User: What is the target, and where does the binder sit on it?

Advisor: It is the delta subunit (atp16) of the central stalk of mitochondrial F1F0 ATP synthase, from the fungal group Leotiomyceta. The site spans strands, loops and neighbouring helices, mixing hydrophobic side chains with acidic ones. All structures and binding effects here are computed, so they are presumably reasonable guesses rather than measurements.

User: These are the sequences.

Target: MANMITDINSVQVNISAESGDMGILSNHVPSIEQLRPGPIEIIEENGQTKKFFLAGGFAVVQPNSTLSINAVEGFPLEDFSSEAIKSQIGEAQKIAAGSGSEQDIAEAKIELEVLESLQAAMK

Starting 68-residue minibinder: SIERMIRVFKLLAKLLGLPYEITQSDDEVIATYKKPDKENPGSEIRVINEYKKVGDSLLLIAQRKSIN

A model of the two together, with the target as the first chain:
């Protein structure tokens, strides 16, 4: 999911903004929010929920109660494997503790933060 | 940061087993990946996302999909 346009009069969207986690409801003031890597939840009128994990992007609330999500690619949360995440945590921990370059260690720490957030979102 | 977002995209694609490619220039990032077409087994969807660098984030300016 990279570009989503929805009418927030009929849905609620929960986002991971740089300013903090927030829910976008009807009558939300027009705004632009920068998204951090994290989950997005779309709660439909019938109570069904769709969850994605984004690498970042922007959320734009327009005056006509239209929400536009401009994502750095979001994938359905249901597509991820808890086993694959656990395996990748182990690999990232090894690199973060190892003798790799400063860049390798910094990247592993970024990956760990994201993997833990992804794991928590799946619970 | 832009580097963080690119690293996270790569991580997510890796976790899902999706082939991907990143190309950067001074002001743009092109991220592509391939996924199976669930509605047409045996076919792949190639997704091409073009982003402009805006501050410390990425803004999607074009998305293209090709189905084989």
């Amino acid at each position: 999911m990279a570009n989503m346009i929805t009418d927030i009069n009929s849905v609620q969207v929960n986002i991971s903004a740089e300013s903090g986690d927030m829910g976008i409801l009807s009558n939300h003031v027009p705004s632009i929010e920068q998204l951090r890597p994290g989950p997005i939840e779309i709660i439909e009128e019938n109570g069904q929920t769709k969850k994605f994990f984004l690498a970042g992007g922007f959320a734009v609330v327009q005056p006509n109660s239209t929400l536009s999500i401009n994502a750095v690619e979001g994938f359905p949360l249901e597509d991820f494997s808890s086993e694959a995440i656990k395996s990748q945590i182990g690999e990232a921990q090894k690199i973060a503790a190892g003798s790799g370059s400063e860049q390798d260690i910094a990247e592993a720490k970024i990956e760990l933060e994201v993997l833990e957030s992804l794991q928590a979102a799946m619970k | 940061s832009i580097e963080r977002m690119i690293r996270v995209f790569k991580l997510l694609a890796k976790l899902l087993g999706l082939p991907y490619e990143i190309t950067q220039s001074d002001d743009e990032v092109i991220a592509t990946y391939k996924k199976p077409d669930k509605e047409n087994p045996g076919s792949e969807i190639r997704v091409i996302n073009e982003y402009k660098k805006v501050g410390d984030s990425l803004l999607l300016i074009a998305q293209r999909k090709s189905i084989n």

How do they meet?

Advisor: The binder's first helix lays V8, L11, L12, L15 and L16 against a surface that includes target F53, F75, F80, V114 and L115. Binder R4 and R7 form salt bridges with target glutamates, while the binder's strands present Y33, N49 and Y51 to target V72 and E73. Each step is compared with the parent, the best design so far.

User: The first step is K14→E with D56→S. What happens?

Advisor: Predicted binding is essentially unchanged, so the parent stays. Binder K14 only grazes target Q88, and glutamate finds no steady partner. Serine keeps the aspartate's hydrogen bond to target Q34, suggesting that this contact needs no charge. Binder R7 loses its salt bridge to target E107 without an evident net cost.

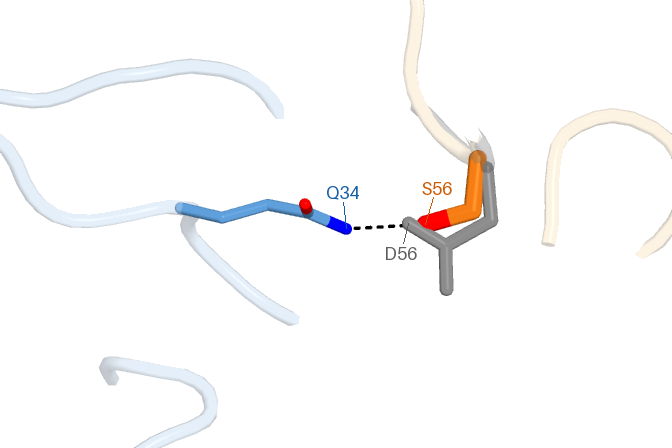
Binder D56→S beside target Q34, with the old side chain gray, the new one orange and target residues blue. The close-ups each come from a single predicted structure, whose polar contacts are dashed; a bond that most other predictions lack is treated as absent in the text.

User: What about L18→F with K35→A?

Advisor: This pair is predicted to diminish binding and is dropped. Phenylalanine rests against target F75 as leucine does, and neither residue at binder position 35 has a steady target contact. Binder F9 loses touch with target F75 while binder K14 gains target Q88, but these shifts do not clearly explain the result.

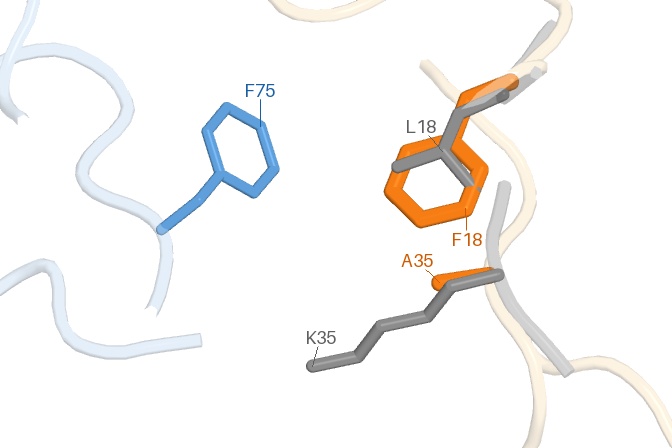
Binder L18→F and K35→A, shown with target F75.

User: And M5→I with S57→M?

Advisor: The design is predicted to bind more tightly and becomes the parent. Binder position 5 moves from target G56 to V72, a plausible hydrophobic partner for branched isoleucine. Methionine at 57 lies against target Q34 and F58, as serine does. Elsewhere, binder L12 gains target A55, binder K38 forms a salt bridge with target D79, and binder Y51 shifts its hydrogen bond from the backbone of target E73 to that of V72. The fit may be better overall, but neither replacement can be credited alone.

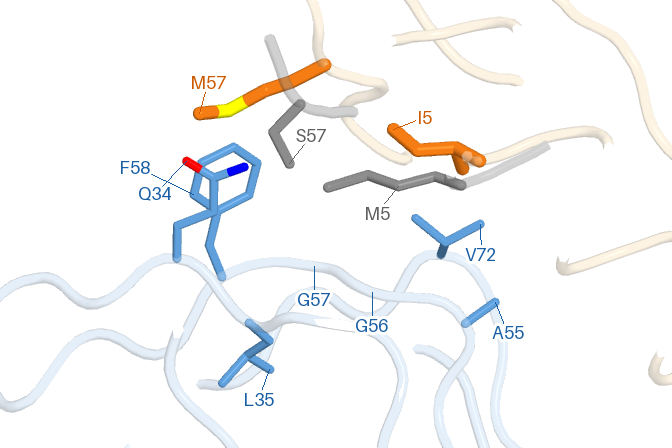
Binder M5→I and S57→M among target Q34, A55, G56, F58 and V72.

User: How do R4→K and M57→N fare?

Advisor: They leave predicted binding about level and are not kept. Lysine preserves arginine's contact with target I110 and salt bridge to E113, and also touches P37. Asparagine gives up packing against target Q34 but hydrogen-bonds to the backbone of target L35 and G57, so polar contacts may substitute for methionine's bulk.

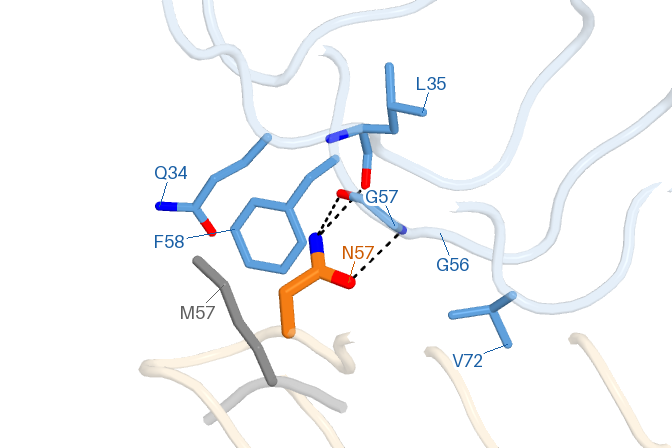
Binder M57→N near target Q34, L35, G57 and F58.

User: Next is L16→V with Y51→M.

Advisor: Predicted binding is sharply reduced, and the parent stands. Valine still reaches target F75, D79 and F80, though a shorter side chain may fill that space less well. Methionine stays against target V72 but lacks the hydroxyl with which tyrosine bonds to its backbone. The salt bridges from binder R7 to target E111 and binder K38 to target D79 also disappear. Either replacement could be responsible.

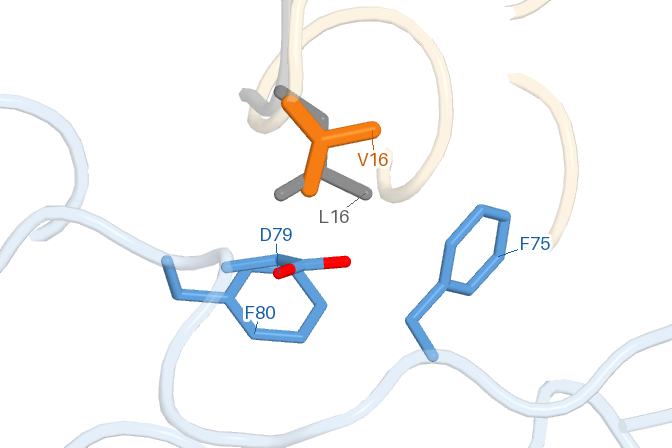
Binder L16→V against target F75, D79 and F80.

User: What comes of L15→K with Y51→R?

Advisor: The variant is far inferior by the score and is discarded. It cannot be placed reliably on the target, so its contacts are unknown. In the parent, binder L15 nestles among target F80, A84, I85, Q88 and L115, a mostly hydrophobic pocket where burying a charge would probably be costly. Arginine also removes the tyrosine ring and hydroxyl that meet target V72.

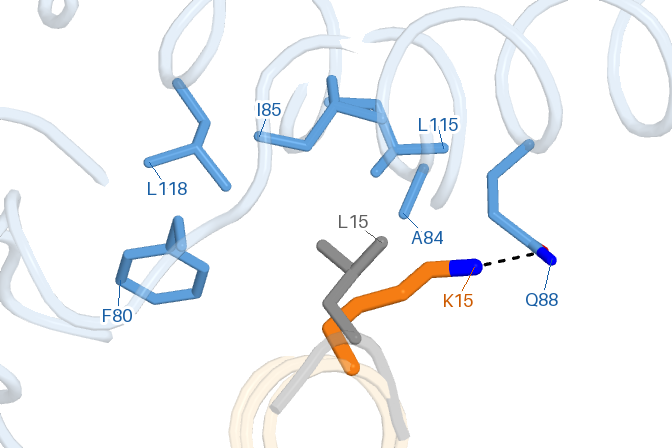
Binder L15→K with target F80, A84, I85, Q88 and L115.

User: How about F9→D and K38→H?

Advisor: This design is predicted to bind more weakly and is set aside. Binder F9 lies against target E73, whereas aspartate touches V72 and brings negative charge near that glutamate. Histidine only brushes target P76 and D79, losing lysine's salt bridge to D79. Binder Y33 also loses its hydrogen bond to target E73. These losses may outweigh a new salt bridge between binder K35 and target E73.

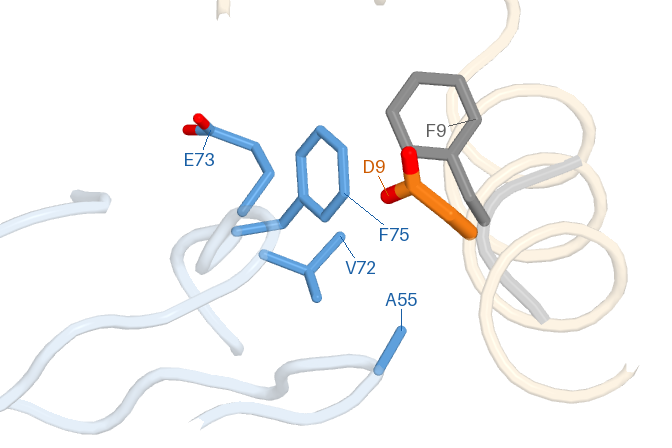
Binder F9→D near target A55, V72, E73 and F75.

User: What do L11→Y and L18→M do?

Advisor: They are predicted to diminish binding greatly, so neither is kept. Tyrosine meets the same target residues as binder L11, namely E111, V114 and L115, and methionine still touches target F75. However, binder R7 loses target E111 and binder L15 loses target A84. One reading is that the larger ring pushes the helix out of its seat, although its effect is not isolated.

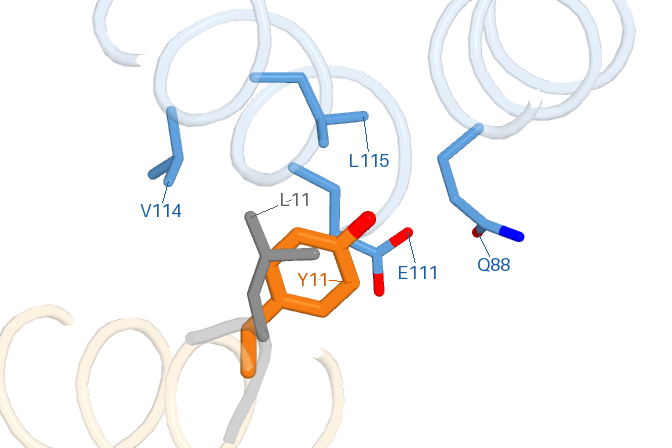
Binder L11→Y facing target Q88, E111, V114 and L115.

User: And I5→L together with Y51→D?

Advisor: The variant is predicted to bind much more weakly and is dropped, with no dependable bound arrangement to inspect. Binder I5 and Y51 both contact target V72 in the parent. Leucine is a mild change, while aspartate removes a ring and puts negative charge near target E73. Every variant so far without Y51 fares very poorly, which implicates the tyrosine, though each carries another replacement.

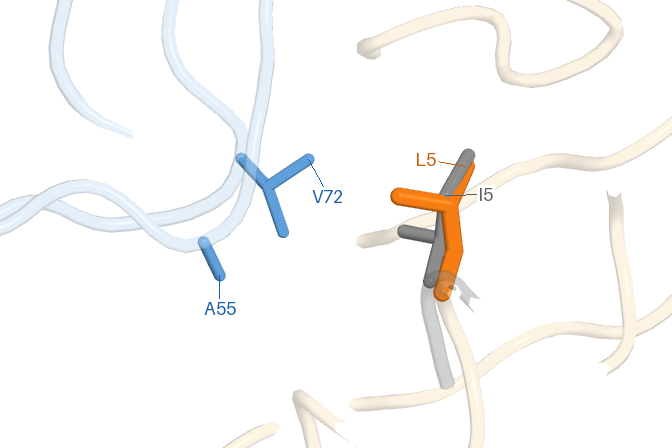
Binder I5→L with target A55 and V72.

User: What is the result of R7→Y with Q63→K?

Advisor: The score is about the same, and the parent remains. Arginine's salt bridges to target E107 and E111 give way to tyrosine packing against both and hydrogen-bonding to E111. Binder Q63 hardly reaches the target, whereas lysine forms a salt bridge with target E73. Either the arginine's charge is dispensable or the new contacts offset its loss.

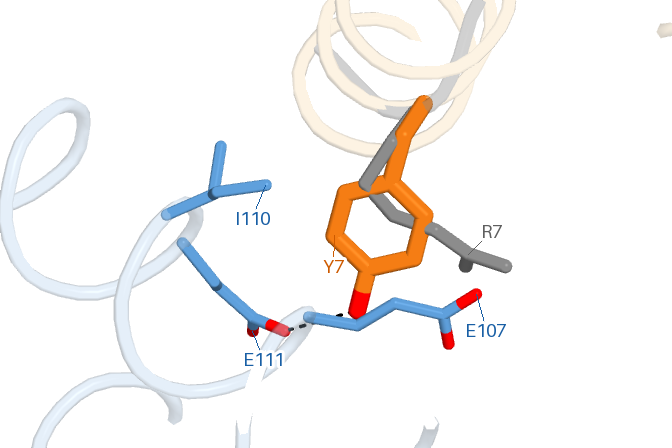
Binder R7→Y beside target E107, I110 and E111.

User: Then Y33→F with K38→Q?

Advisor: Predicted binding is reduced, and both are left behind. Phenylalanine keeps the ring contacts with target E73 and F75 but cannot hydrogen-bond to E73. Neutral glutamine loses the salt bridge to target D79 and finds no steady substitute. As with F9→D and K38→H, these polar links vanish together, so their separate worth is unclear.

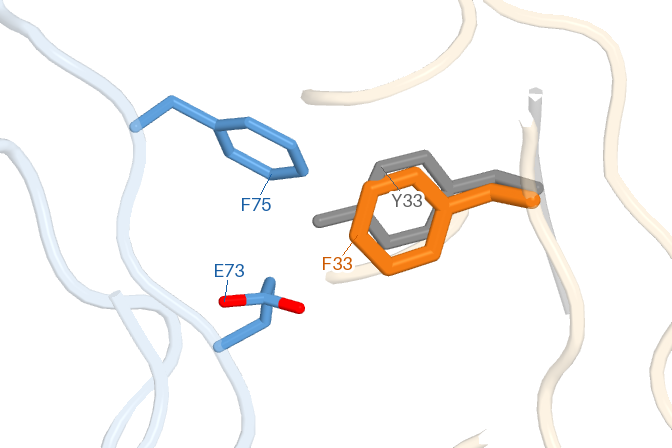
Binder Y33→F next to target E73 and F75.

User: How does V8→L with L58→F turn out?

Advisor: It is markedly inferior by the score and is not adopted. Leucine touches target P37, A55 and V114 just as valine does, but binder R4 loses both target I110 and E113. Extra bulk in a snug space may lift that end of the helix. Binder L58 only skims target F58 and V72, and phenylalanine has no steady contact, though an effect on the binder's own fold is possible.

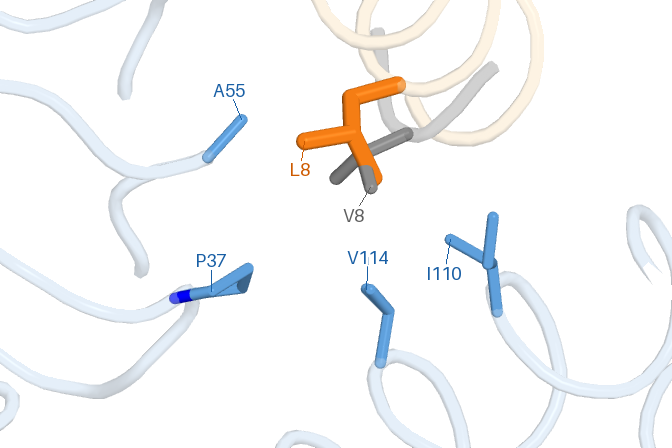
Binder V8→L among target P37, A55, I110 and V114.

User: What about R7→I with L18→Y?

Advisor: The pair is predicted to boost binding, making this the new parent. Isoleucine gives up the salt bridges to target E107 and E111 and rests against E107 and the hydrophobic I110. Tyrosine keeps leucine's contact with target F75, and binder L11 gains target Q88. Nonpolar packing may suit position 7 well. A ring at 18 is no guarantee, since the earlier phenylalanine variant fares worse, and the credit cannot be divided.

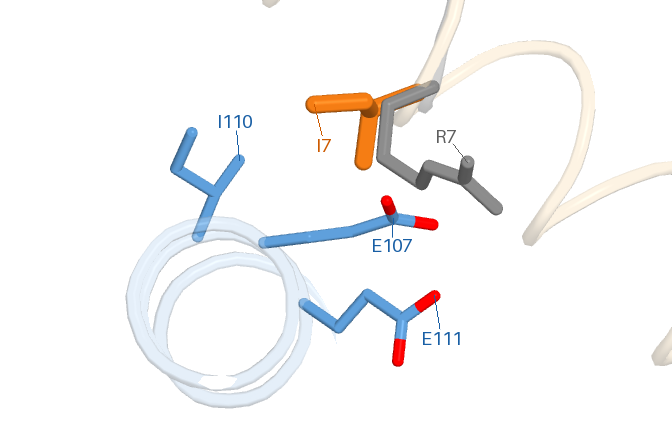
Binder R7→I with target E107, I110 and E111.

User: What follows from I7→Y and F9→H?

Advisor: The design is inferior by the score, so I7 and F9 stay. Tyrosine keeps target E107 and hydrogen-bonds to E111, but loses I110. Histidine adds target A55 and F75 and a hydrogen bond to E73. More contacts need not mean better predicted binding, perhaps because polar groups must shed water to make them.

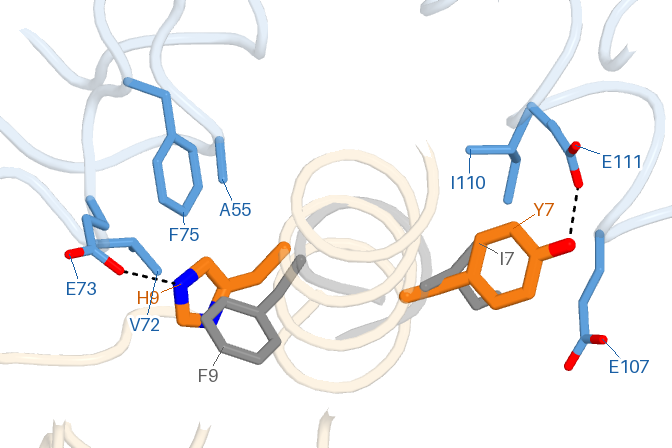
Binder I7→Y and F9→H with target A55, E73, F75, E107, I110 and E111.

User: And R4→K with V8→A?

Advisor: Predicted binding holds roughly steady, and the parent is retained. Lysine touches target I110 as arginine does. Alanine keeps target P37 and A55 but no longer reaches V114. Set beside the leucine variant, this suggests that binder position 8 tolerates shrinking better than growing.

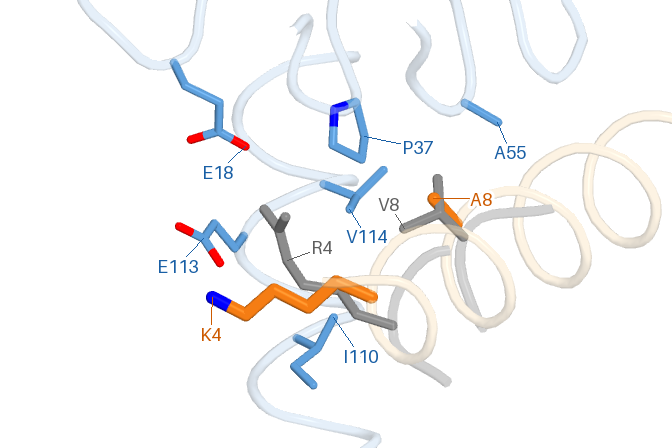
Binder R4→K and V8→A near target P37, A55, I110, E113 and V114.

User: What happens with M57→N and S66→E?

Advisor: There is no clear change in predicted binding, so neither is carried forward. Asparagine again trades packing on target Q34 for hydrogen bonds to the backbone of target L35 and G57. Binder position 66 has no steady target contact either way. Binder N49 and Y51 lose their hydrogen bonds to target E73 and V72, so that bond alone may not explain the tyrosine's apparent value.

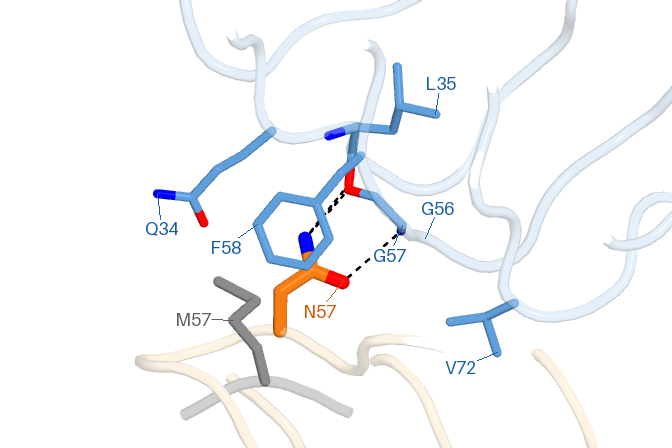
Binder M57→N beside target Q34, L35, G57 and F58.

User: How do R4→K and M57→N fare on this parent?

Advisor: Predicted binding is again about unchanged, and the parent stays. Lysine keeps target I110 and adds P37 and a salt bridge to E113. Asparagine leaves target Q34 for the same backbone bonds and packing against G57 and F58. Binder L12 loses target A55 and binder Y51 loses its backbone bond, so gains and losses may cancel.

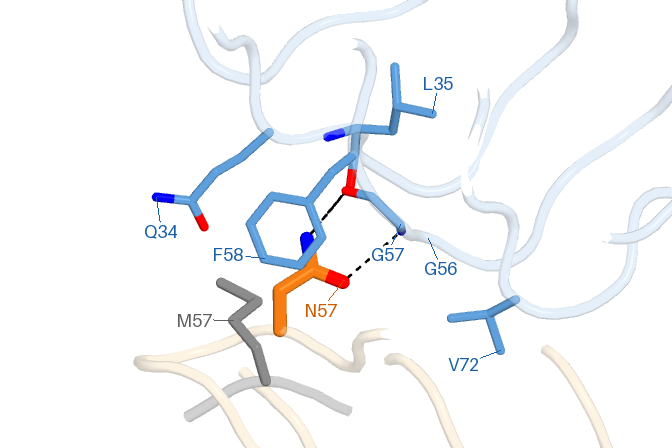
Binder M57→N with target Q34, L35, G57 and F58.

User: Which design is best overall?

Advisor: It is the one carrying M5→I, R7→I, L18→Y and S57→M. It is superior to the start by the score, and its interface is predicted with confidence.

Final binder: SIERIIIVFKLLAKLLGYPYEITQSDDEVIATYKKPDKENPGSEIRVINEYKKVGDMLLLIAQRKSIN

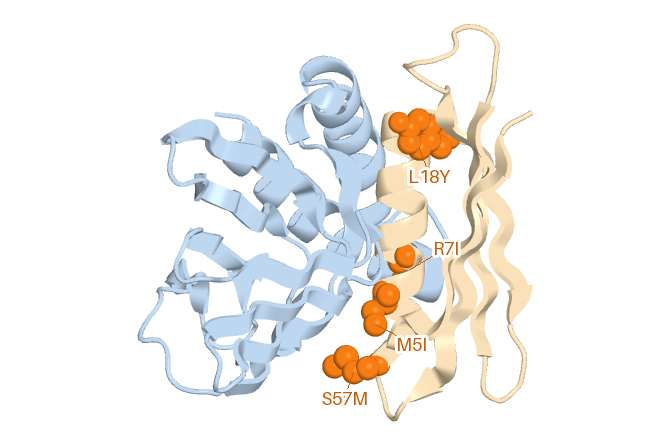
The whole final complex, with the target pale blue, the binder pale orange and side chains that differ from the start as orange spheres.

User: What does this target want from a binder?

Advisor: The predictions favor a hydrophobic helix face, with the caution that every replacement is tested in a pair. That means a small residue at binder position 8 against target P37 and A55, and leucines at 11, 12, 15 and 16 covering target F53, F75, F80, V114 and L115. At its edges, the best design has binder I5 on target V72, binder I7 on target I110 and binder Y18 on target F75.

Around that core, the predictions favor binder Y51 at target V72, binder Y33 donating a hydrogen bond to target E73, and binder K38 pairing with target D79. Binder positions 4, 56, 57 and 66 appear more forgiving. They argue against extra bulk at binder positions 8 and 11, charge at 15, polar residues in place of F9, and giving up Y51.